The target is a DUF7710 domain-containing protein from Acinetobacter.

Target sequence: MNKNVYIFQGERAIFSSAVFSNIVQATEWIEKNNLSGILTEYILDYPVYDWAVDQGYFKPKSEIDCSSQFIGRFSSAYQKHWHYIDGKIEQE

Starting nanobody, numbered sequentially like the target: DVQLVESGGGLVNPGGSLRLSCAASGRTSGIYAMGWFRQAPGKEREFVVAIDWFGRTDDAVSLEGRFTISRDNAKNTVYLQINSLRPEDTAVYYCASLSFGVGDGYYDPEYYDYWGQGTLVTVSS

All structures and changes in binding described here are computational predictions, and none has been confirmed by measurement.

## Trial 1: Gly30His

Binder Gly30, in CDR1, only grazes target Ala77 and Tyr78. Relative to the starting design, Gly30His makes the nanobody a better predicted binder, and it is kept.

His30 packs against target Tyr78, probably supplying surface that glycine lacks. Elsewhere, the backbone of binder Ser29 gains a hydrogen bond to target His81, and binder Arg71 forms a salt bridge with target Glu11. Binder Val102 loses its packing on target Arg73 and Phe74.

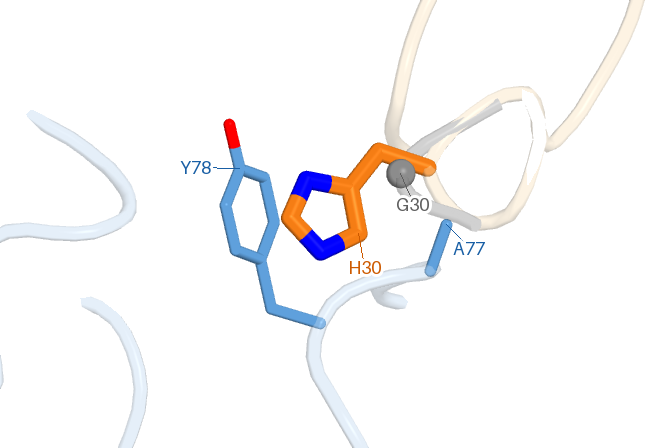
Gly30His beside target Ala77 and Tyr78, with the old residue in gray, the new one in orange and the target's residues in blue. Throughout, dashed lines are the polar contacts of just the one model drawn; the text goes by what most predictions agree on, which may be fewer bonds.

## Trial 2: Arg56Leu and Phe100Gln

Binder Arg56, in CDR2, lies against target Arg12, while binder Phe100, in CDR3, touches target Phe58 and Phe74. With Arg56Leu and Phe100Gln applied, predicted binding is enhanced, and both are carried forward.

Leu56 still packs on target Arg12, without pairing like charges. Gln100 packs on target Phe74 and Ser76 and hydrogen-bonds to Ser76 and the Tyr57 backbone. Binder Tyr32 also gains a hydrogen bond to target Ser75. Less repulsion or the new bonds could each explain the gain.

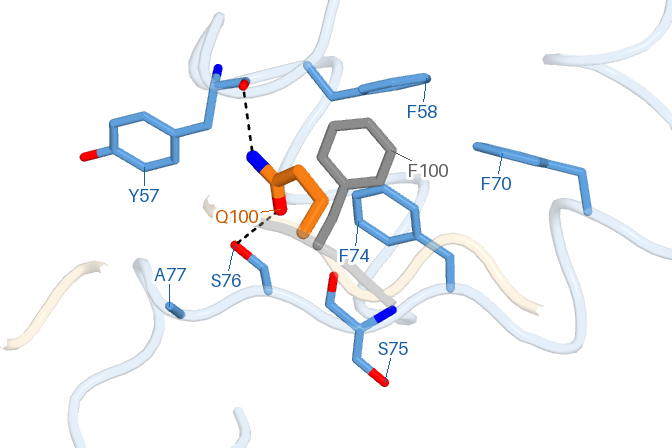
Phe100Gln among target Tyr57, Phe58, Phe74 and Ser76.

## Trial 3: Gly101Asn

Binder Gly101, in CDR3, makes a backbone-to-backbone hydrogen bond with target Ser75. Predicted binding strength for Gly101Asn is far lower than for the best design so far, so glycine stays.

Asn101 keeps that bond, presses on target Ser75 and hydrogen-bonds to the target Arg73 backbone. However, binder Tyr32 stops packing on Ser75, and binder Phe54 loses target Gln9 and Arg12. Crowding at Ser75 may shift the whole binder.

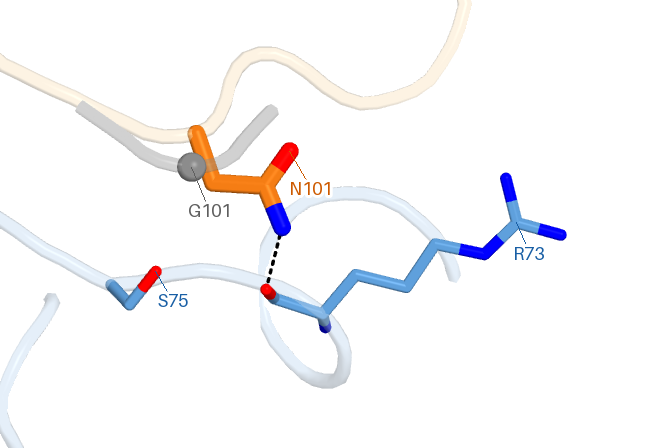
Gly101Asn beside target Arg73 and Ser75.

## Trial 4: Tyr32Asp

Binder Tyr32, in CDR1, both packs against and hydrogen-bonds to target Ser75. The binder bearing Tyr32Asp is predicted to fall far short of the best design so far, and is dropped.

No reliable bound arrangement emerges, so the new contacts are unknown. Plausibly, a short, charged aspartate cannot replace the ring's surface and reach.

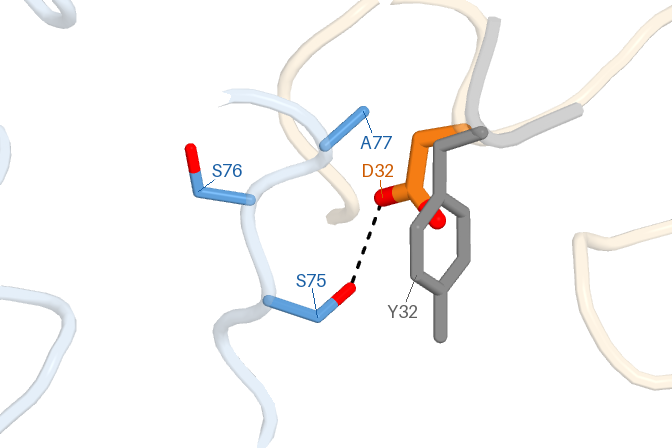
Tyr32Asp with target Ser75, Ser76 and Ala77.

## Trial 5: Leu56Asp

Binder Leu56 rests on target Arg12. Here is what Leu56Asp does: it sharply lowers predicted affinity, so leucine remains.

Despite its opposite charge, Asp56 makes no lasting contact with Arg12 or any other target residue. Binder Phe54 also loses target Gln9 and Arg12. Well-fitted nonpolar packing seems more useful here than a possible ion pair.

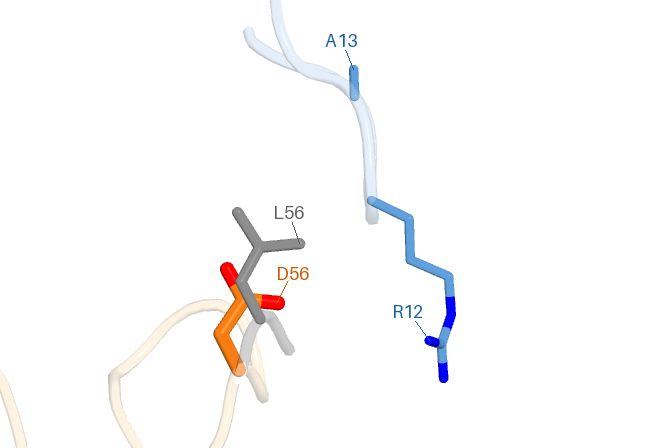
Leu56Asp near target Arg12 and Ala13.

## Trial 6: Gly101Arg

Binder Gly101 holds target Ser75 through its backbone alone. The predicted outcome for Gly101Arg is essentially no change in affinity, and it is not adopted.

Arg101 preserves the backbone bond without packing on Ser75. Binder Gln100 picks up target Tyr78, and binder Val102 regains target Phe74. Arginine's long, flexible side chain may bend away from the interface, so size alone is evidently not the limit here.

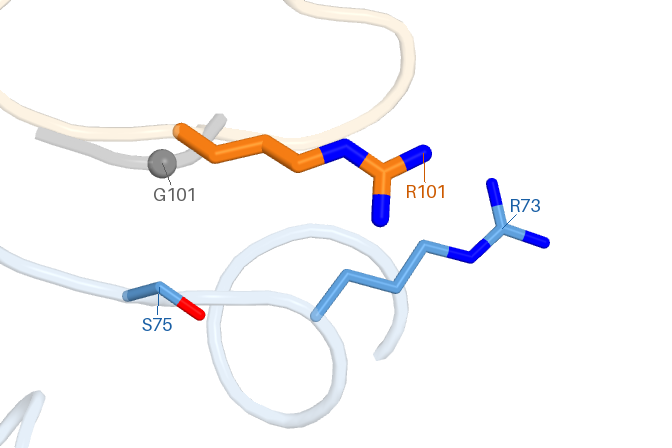
Gly101Arg beside target Arg73 and Ser75.

## Trial 7: Gly101Glu

This change places an acid at binder Gly101, the backbone partner of target Ser75. Relative to the best design so far, Gly101Glu gives a much poorer predicted binder and is set aside.

The backbone bond survives, but Glu101 packs on target Ser75, as asparagine does. Binder Tyr32 loses its hold on that serine, and binder Phe54 leaves target Gln9. Again, the new side chain appears to compete with Tyr32.

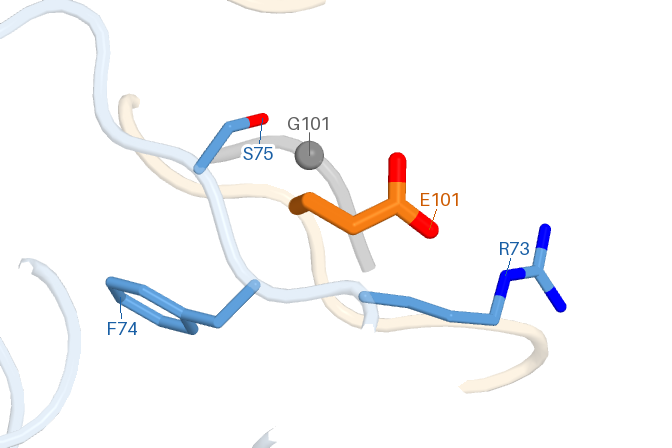
Gly101Glu beside target Arg73, Phe74 and Ser75.

## Trial 8: Leu56Ile and Ser99Tyr

Binder Leu56 touches target Arg12. Binder Ser99, in CDR3, packs on target Tyr78 and shares a backbone hydrogen bond with target Ala77. With Leu56Ile and Ser99Tyr applied, predicted binding is greatly reduced, and neither is kept.

Ile56 touches target Arg12 and Ile14, Tyr99 retains the serine's contacts, and binder Tyr32 loses its hydrogen bond to target Ser75. These small differences neither explain so large a drop nor show which change causes it.

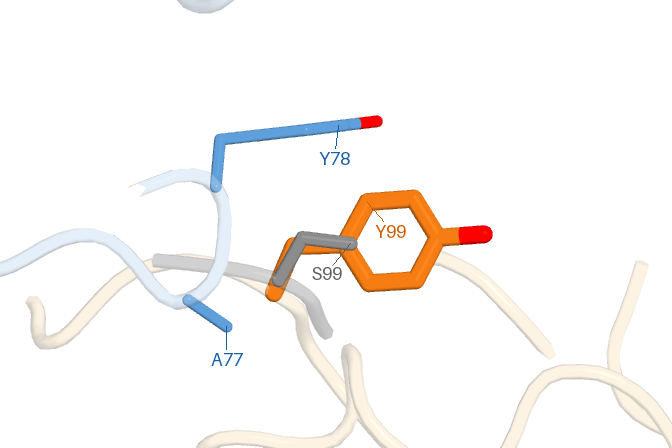
Ser99Tyr beside target Ala77 and Tyr78.

## Trial 9: Leu56Tyr

An aromatic ring replaces binder Leu56, which packs on target Arg12. Predicted binding strength for Leu56Tyr is far below that of the best design so far, and leucine stays.

Tyr56 still packs on target Arg12 and even hydrogen-bonds to its backbone. The contacts do not account for the loss, though the bulkier ring may fit less well.

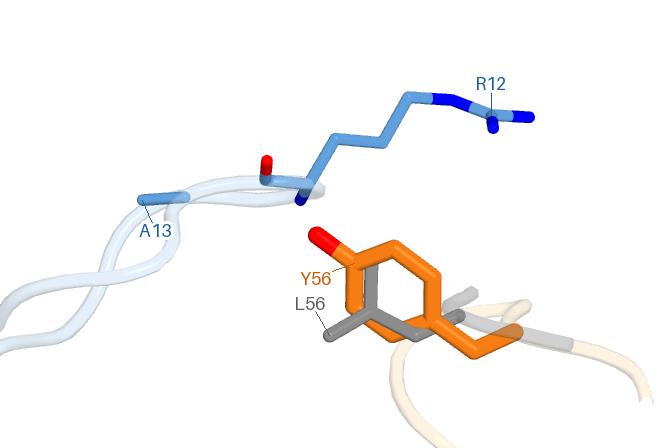
Leu56Tyr near target Arg12 and Ala13.

## Trial 10: His30Trp

Binder His30 sits against target Tyr78. The binder bearing His30Trp is predicted to underperform the best design so far, so histidine is retained.

Trp30 packs on the same tyrosine, which binder Gln100 now touches too. No lost contact explains the result, but a modest ring may suit this spot better than a large one.

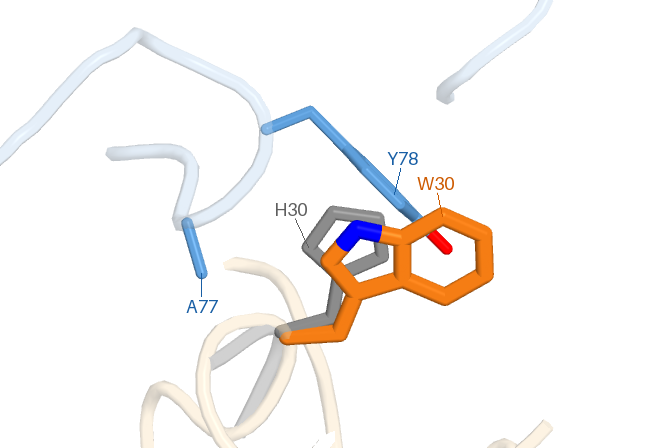
His30Trp beside target Ala77 and Tyr78.

## Trial 11: Gly101Ala and Gly103Ile

In CDR3, binder Gly101 bonds to the backbone of target Ser75, and binder Gly103 just brushes target Arg73. Together, Gly101Ala and Gly103Ile lower predicted affinity greatly, and both are discarded.

Ala101 keeps the backbone bond and packs on target Ser75, while Ile103 packs on target Gln69 and Phe70. Crowding at Ser75 could be responsible, as could the loss of backbone shapes that glycine permits. The two effects cannot be separated.

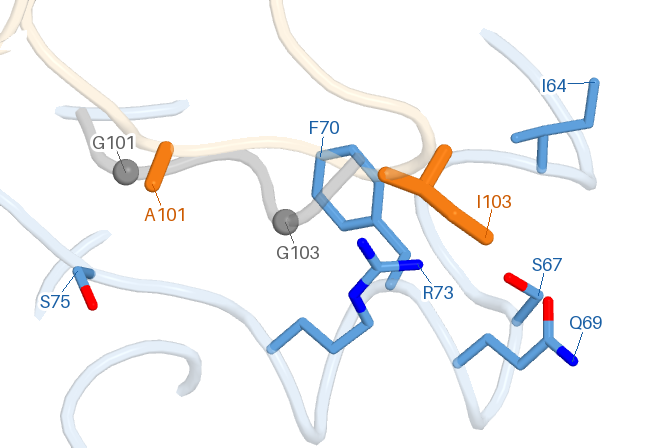
Gly101Ala and Gly103Ile near target Gln69, Phe70, Arg73 and Ser75.

## Trial 12: Glu110Asp

Binder Glu110, in CDR3, makes only marginal contact with target Lys61. For Glu110Asp, the prediction is about the same affinity, and glutamate is retained.

The shorter Asp110 has no consistent target partner, suggesting that the contact with Lys61 contributes little.

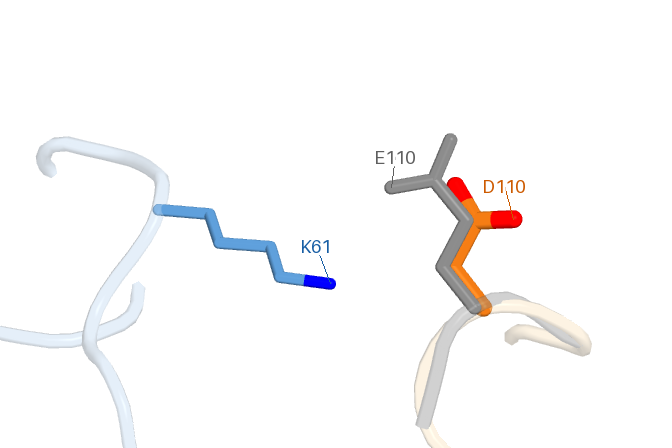
Glu110Asp near target Lys61.

## Trial 13: Phe54Arg

Binder Phe54, in CDR2, packs on target Gln9 and Ile38 and shares a backbone hydrogen bond with target Arg12. Relative to the best design so far, Phe54Arg yields a far poorer predicted binder and is rejected.

Arg54 finds no stable contact. Binder Trp53 also loses target Ala77 and His81, and binder Leu56 loses target Arg12. A charged side chain probably suits the nonpolar surface of Ile38 poorly, loosening the whole loop.

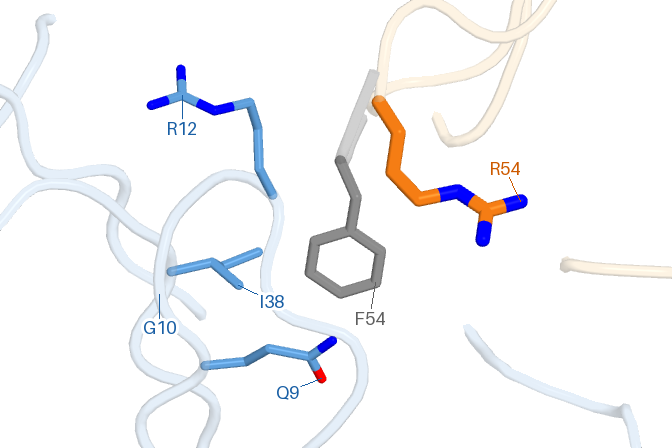
Phe54Arg near target Gln9, Gly10, Arg12 and Ile38.

## Trial 14: Trp53Leu

Binder Trp53, in CDR2, spans target Ile38, Ala77, His81 and His83. With Trp53Leu applied, predicted binding is reduced, so tryptophan stays.

Leu53 only skims those residues. Binder Tyr32 gains packing on target Ala77, but binder Ser29 loses its bond to target His81, and binder Phe54 and Leu56 lose target Arg12. Leucine is hydrophobic but probably too small to cover this broad patch.

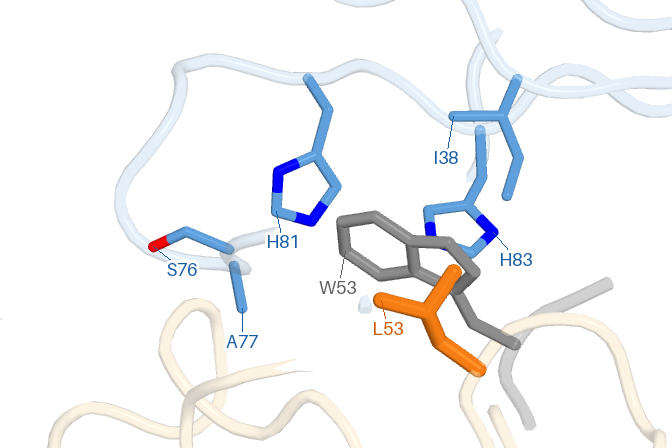
Trp53Leu near target Ile38, Ala77, His81 and His83.

## Trial 15: Arg27Lys and Phe54Glu

Binder Arg27, in CDR1, has no persistent target contact at this stage, whereas binder Phe54 engages target Gln9, Arg12 and Ile38. Predicted binding strength with Arg27Lys and Phe54Glu is lower than for the best design so far, and neither is carried forward.

Neither new residue holds on to the target. Binder Tyr32 stops packing on target Ser75, and binder Trp53 loses target Ala77 and His81. The pattern resembles Phe54Arg, suggesting the missing ring matters, although Arg27Lys may contribute.

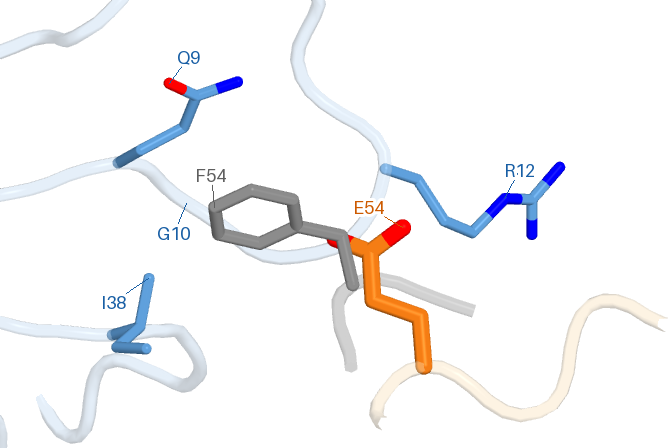
Phe54Glu near target Gln9, Gly10, Arg12 and Ile38.

## Trial 16: Gly105Tyr

Binder Gly105, in CDR3, makes no consistent contact with the target. The binder bearing Gly105Tyr is predicted to outperform the best design so far, and takes its place.

Tyr105 packs on target Ile64 and Phe70 and hydrogen-bonds to target Gln69. Tyrosine likely suits this helical patch because it pairs a nonpolar ring with a polar tip, extending the interface without displacing existing contacts.

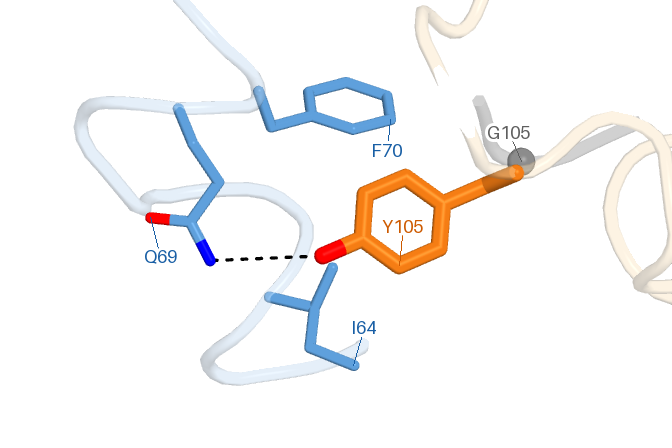
Gly105Tyr beside target Ile64, Gln69 and Phe70.

## Trial 17: Phe54Trp and Gln100Asn

Binder Phe54 contacts target Gln9, Arg12 and Ile38. Binder Gln100 packs on target Phe74 and Ser76 and hydrogen-bonds to Ser76 and the Tyr57 backbone. Together, Phe54Trp and Gln100Asn sharply lower predicted affinity, and neither is adopted.

Trp54 lies on target Gly10, Glu11, Gly37 and Ile38, without the backbone bond to Arg12. Asn100 keeps both hydrogen bonds and packs on target Tyr57, Phe58, Phe74 and Tyr78. Although binder Val102 and Tyr111 gain packing, binder Leu56 leaves target Arg12, and binder Arg71 loses its salt bridge to target Glu11. The larger ring may dislodge CDR2, but either change could be at fault.

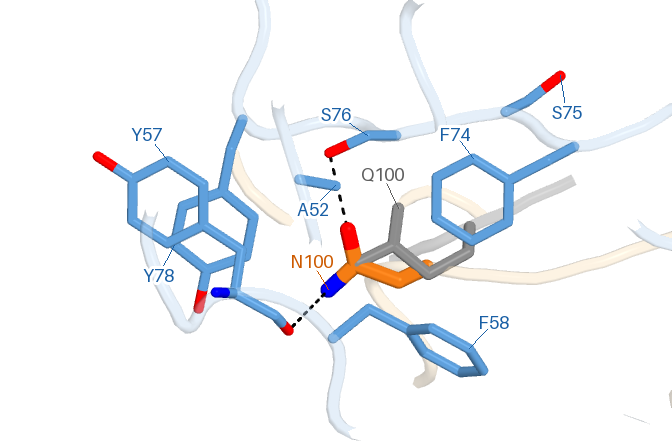
Gln100Asn among target Tyr57, Phe58, Phe74, Ser76 and Tyr78.

## Trial 18: Leu56Gly

This change removes the side chain of binder Leu56, which leans on target Arg12. The predicted outcome for Leu56Gly is a large loss of affinity, so leucine is kept.

Gly56 makes no lasting contact. Binder Trp53 gains a hydrogen bond to target His83 and binder Tyr111 touches target Phe58, but Trp53 stops packing on target Ile38, Ala77 and His81. Leucine probably helps seat the whole CDR2 loop.

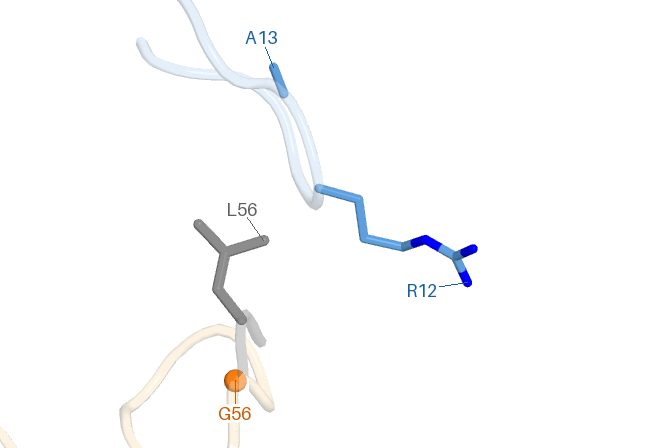
Leu56Gly near target Arg12 and Ala13.

## The resulting design

The best design overall, from trial 16, carries Gly30His, Arg56Leu, Phe100Gln and Gly105Tyr. It is predicted to bind far better than the starting nanobody, with a confidently modelled interface.

Its sequence is: DVQLVESGGGLVNPGGSLRLSCAASGRTSHIYAMGWFRQAPGKEREFVVAIDWFGLTDDAVSLEGRFTISRDNAKNTVYLQINSLRPEDTAVYYCASLSQGVGDYYYDPEYYDYWGQGTLVTVSS

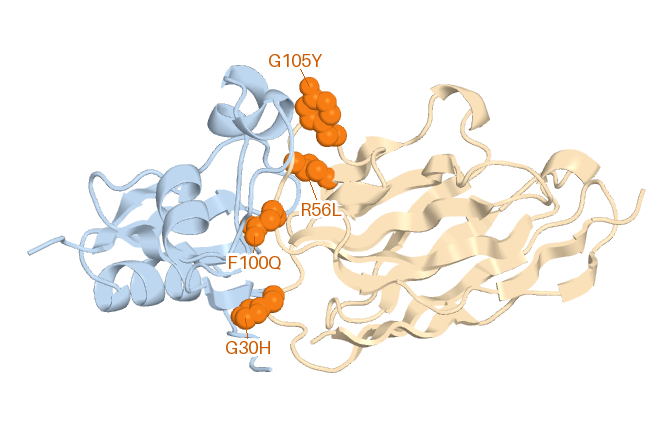
The whole final complex, with the target in pale blue, the binder in pale orange and the side chains that differ from the start as orange spheres.

## What this target wants

In CDR2, the predictions favor binder Trp53 across target Ile38, Ala77, His81 and His83, binder Phe54 against target Gln9 and Ile38, and binder Leu56 on target Arg12. Beside them, binder framework residues Arg71 and Lys75 form modelled salt bridges with target Glu11.

Along the target loop from Phe74 to Tyr78, they favor backbone hydrogen bonds from binder positions 99 and 101, with glycine at 101 and arginine tolerated. Binder His30 offers a modest ring to target Tyr78, and binder Tyr32 covers target Ser75. Binder Gln100 supplies hydrogen bonds, though its benefit is seen only together with Leu56.

On the target's helical patch, they favor binder Tyr105 against Ile64, Gln69 and Phe70. Binder Val102 and Tyr111 also cover target Phe70, and binder Asp104 pairs with target Arg73.

The predictions argue against shrinking binder Trp53, putting a charge at binder position 54, replacing Tyr32 with aspartate, enlarging His30 to tryptophan, or swapping Leu56 for aspartate, tyrosine or glycine. They also disfavor side chains at binder position 101 that press on target Ser75. Added contacts appear most useful when the existing ones stay seated.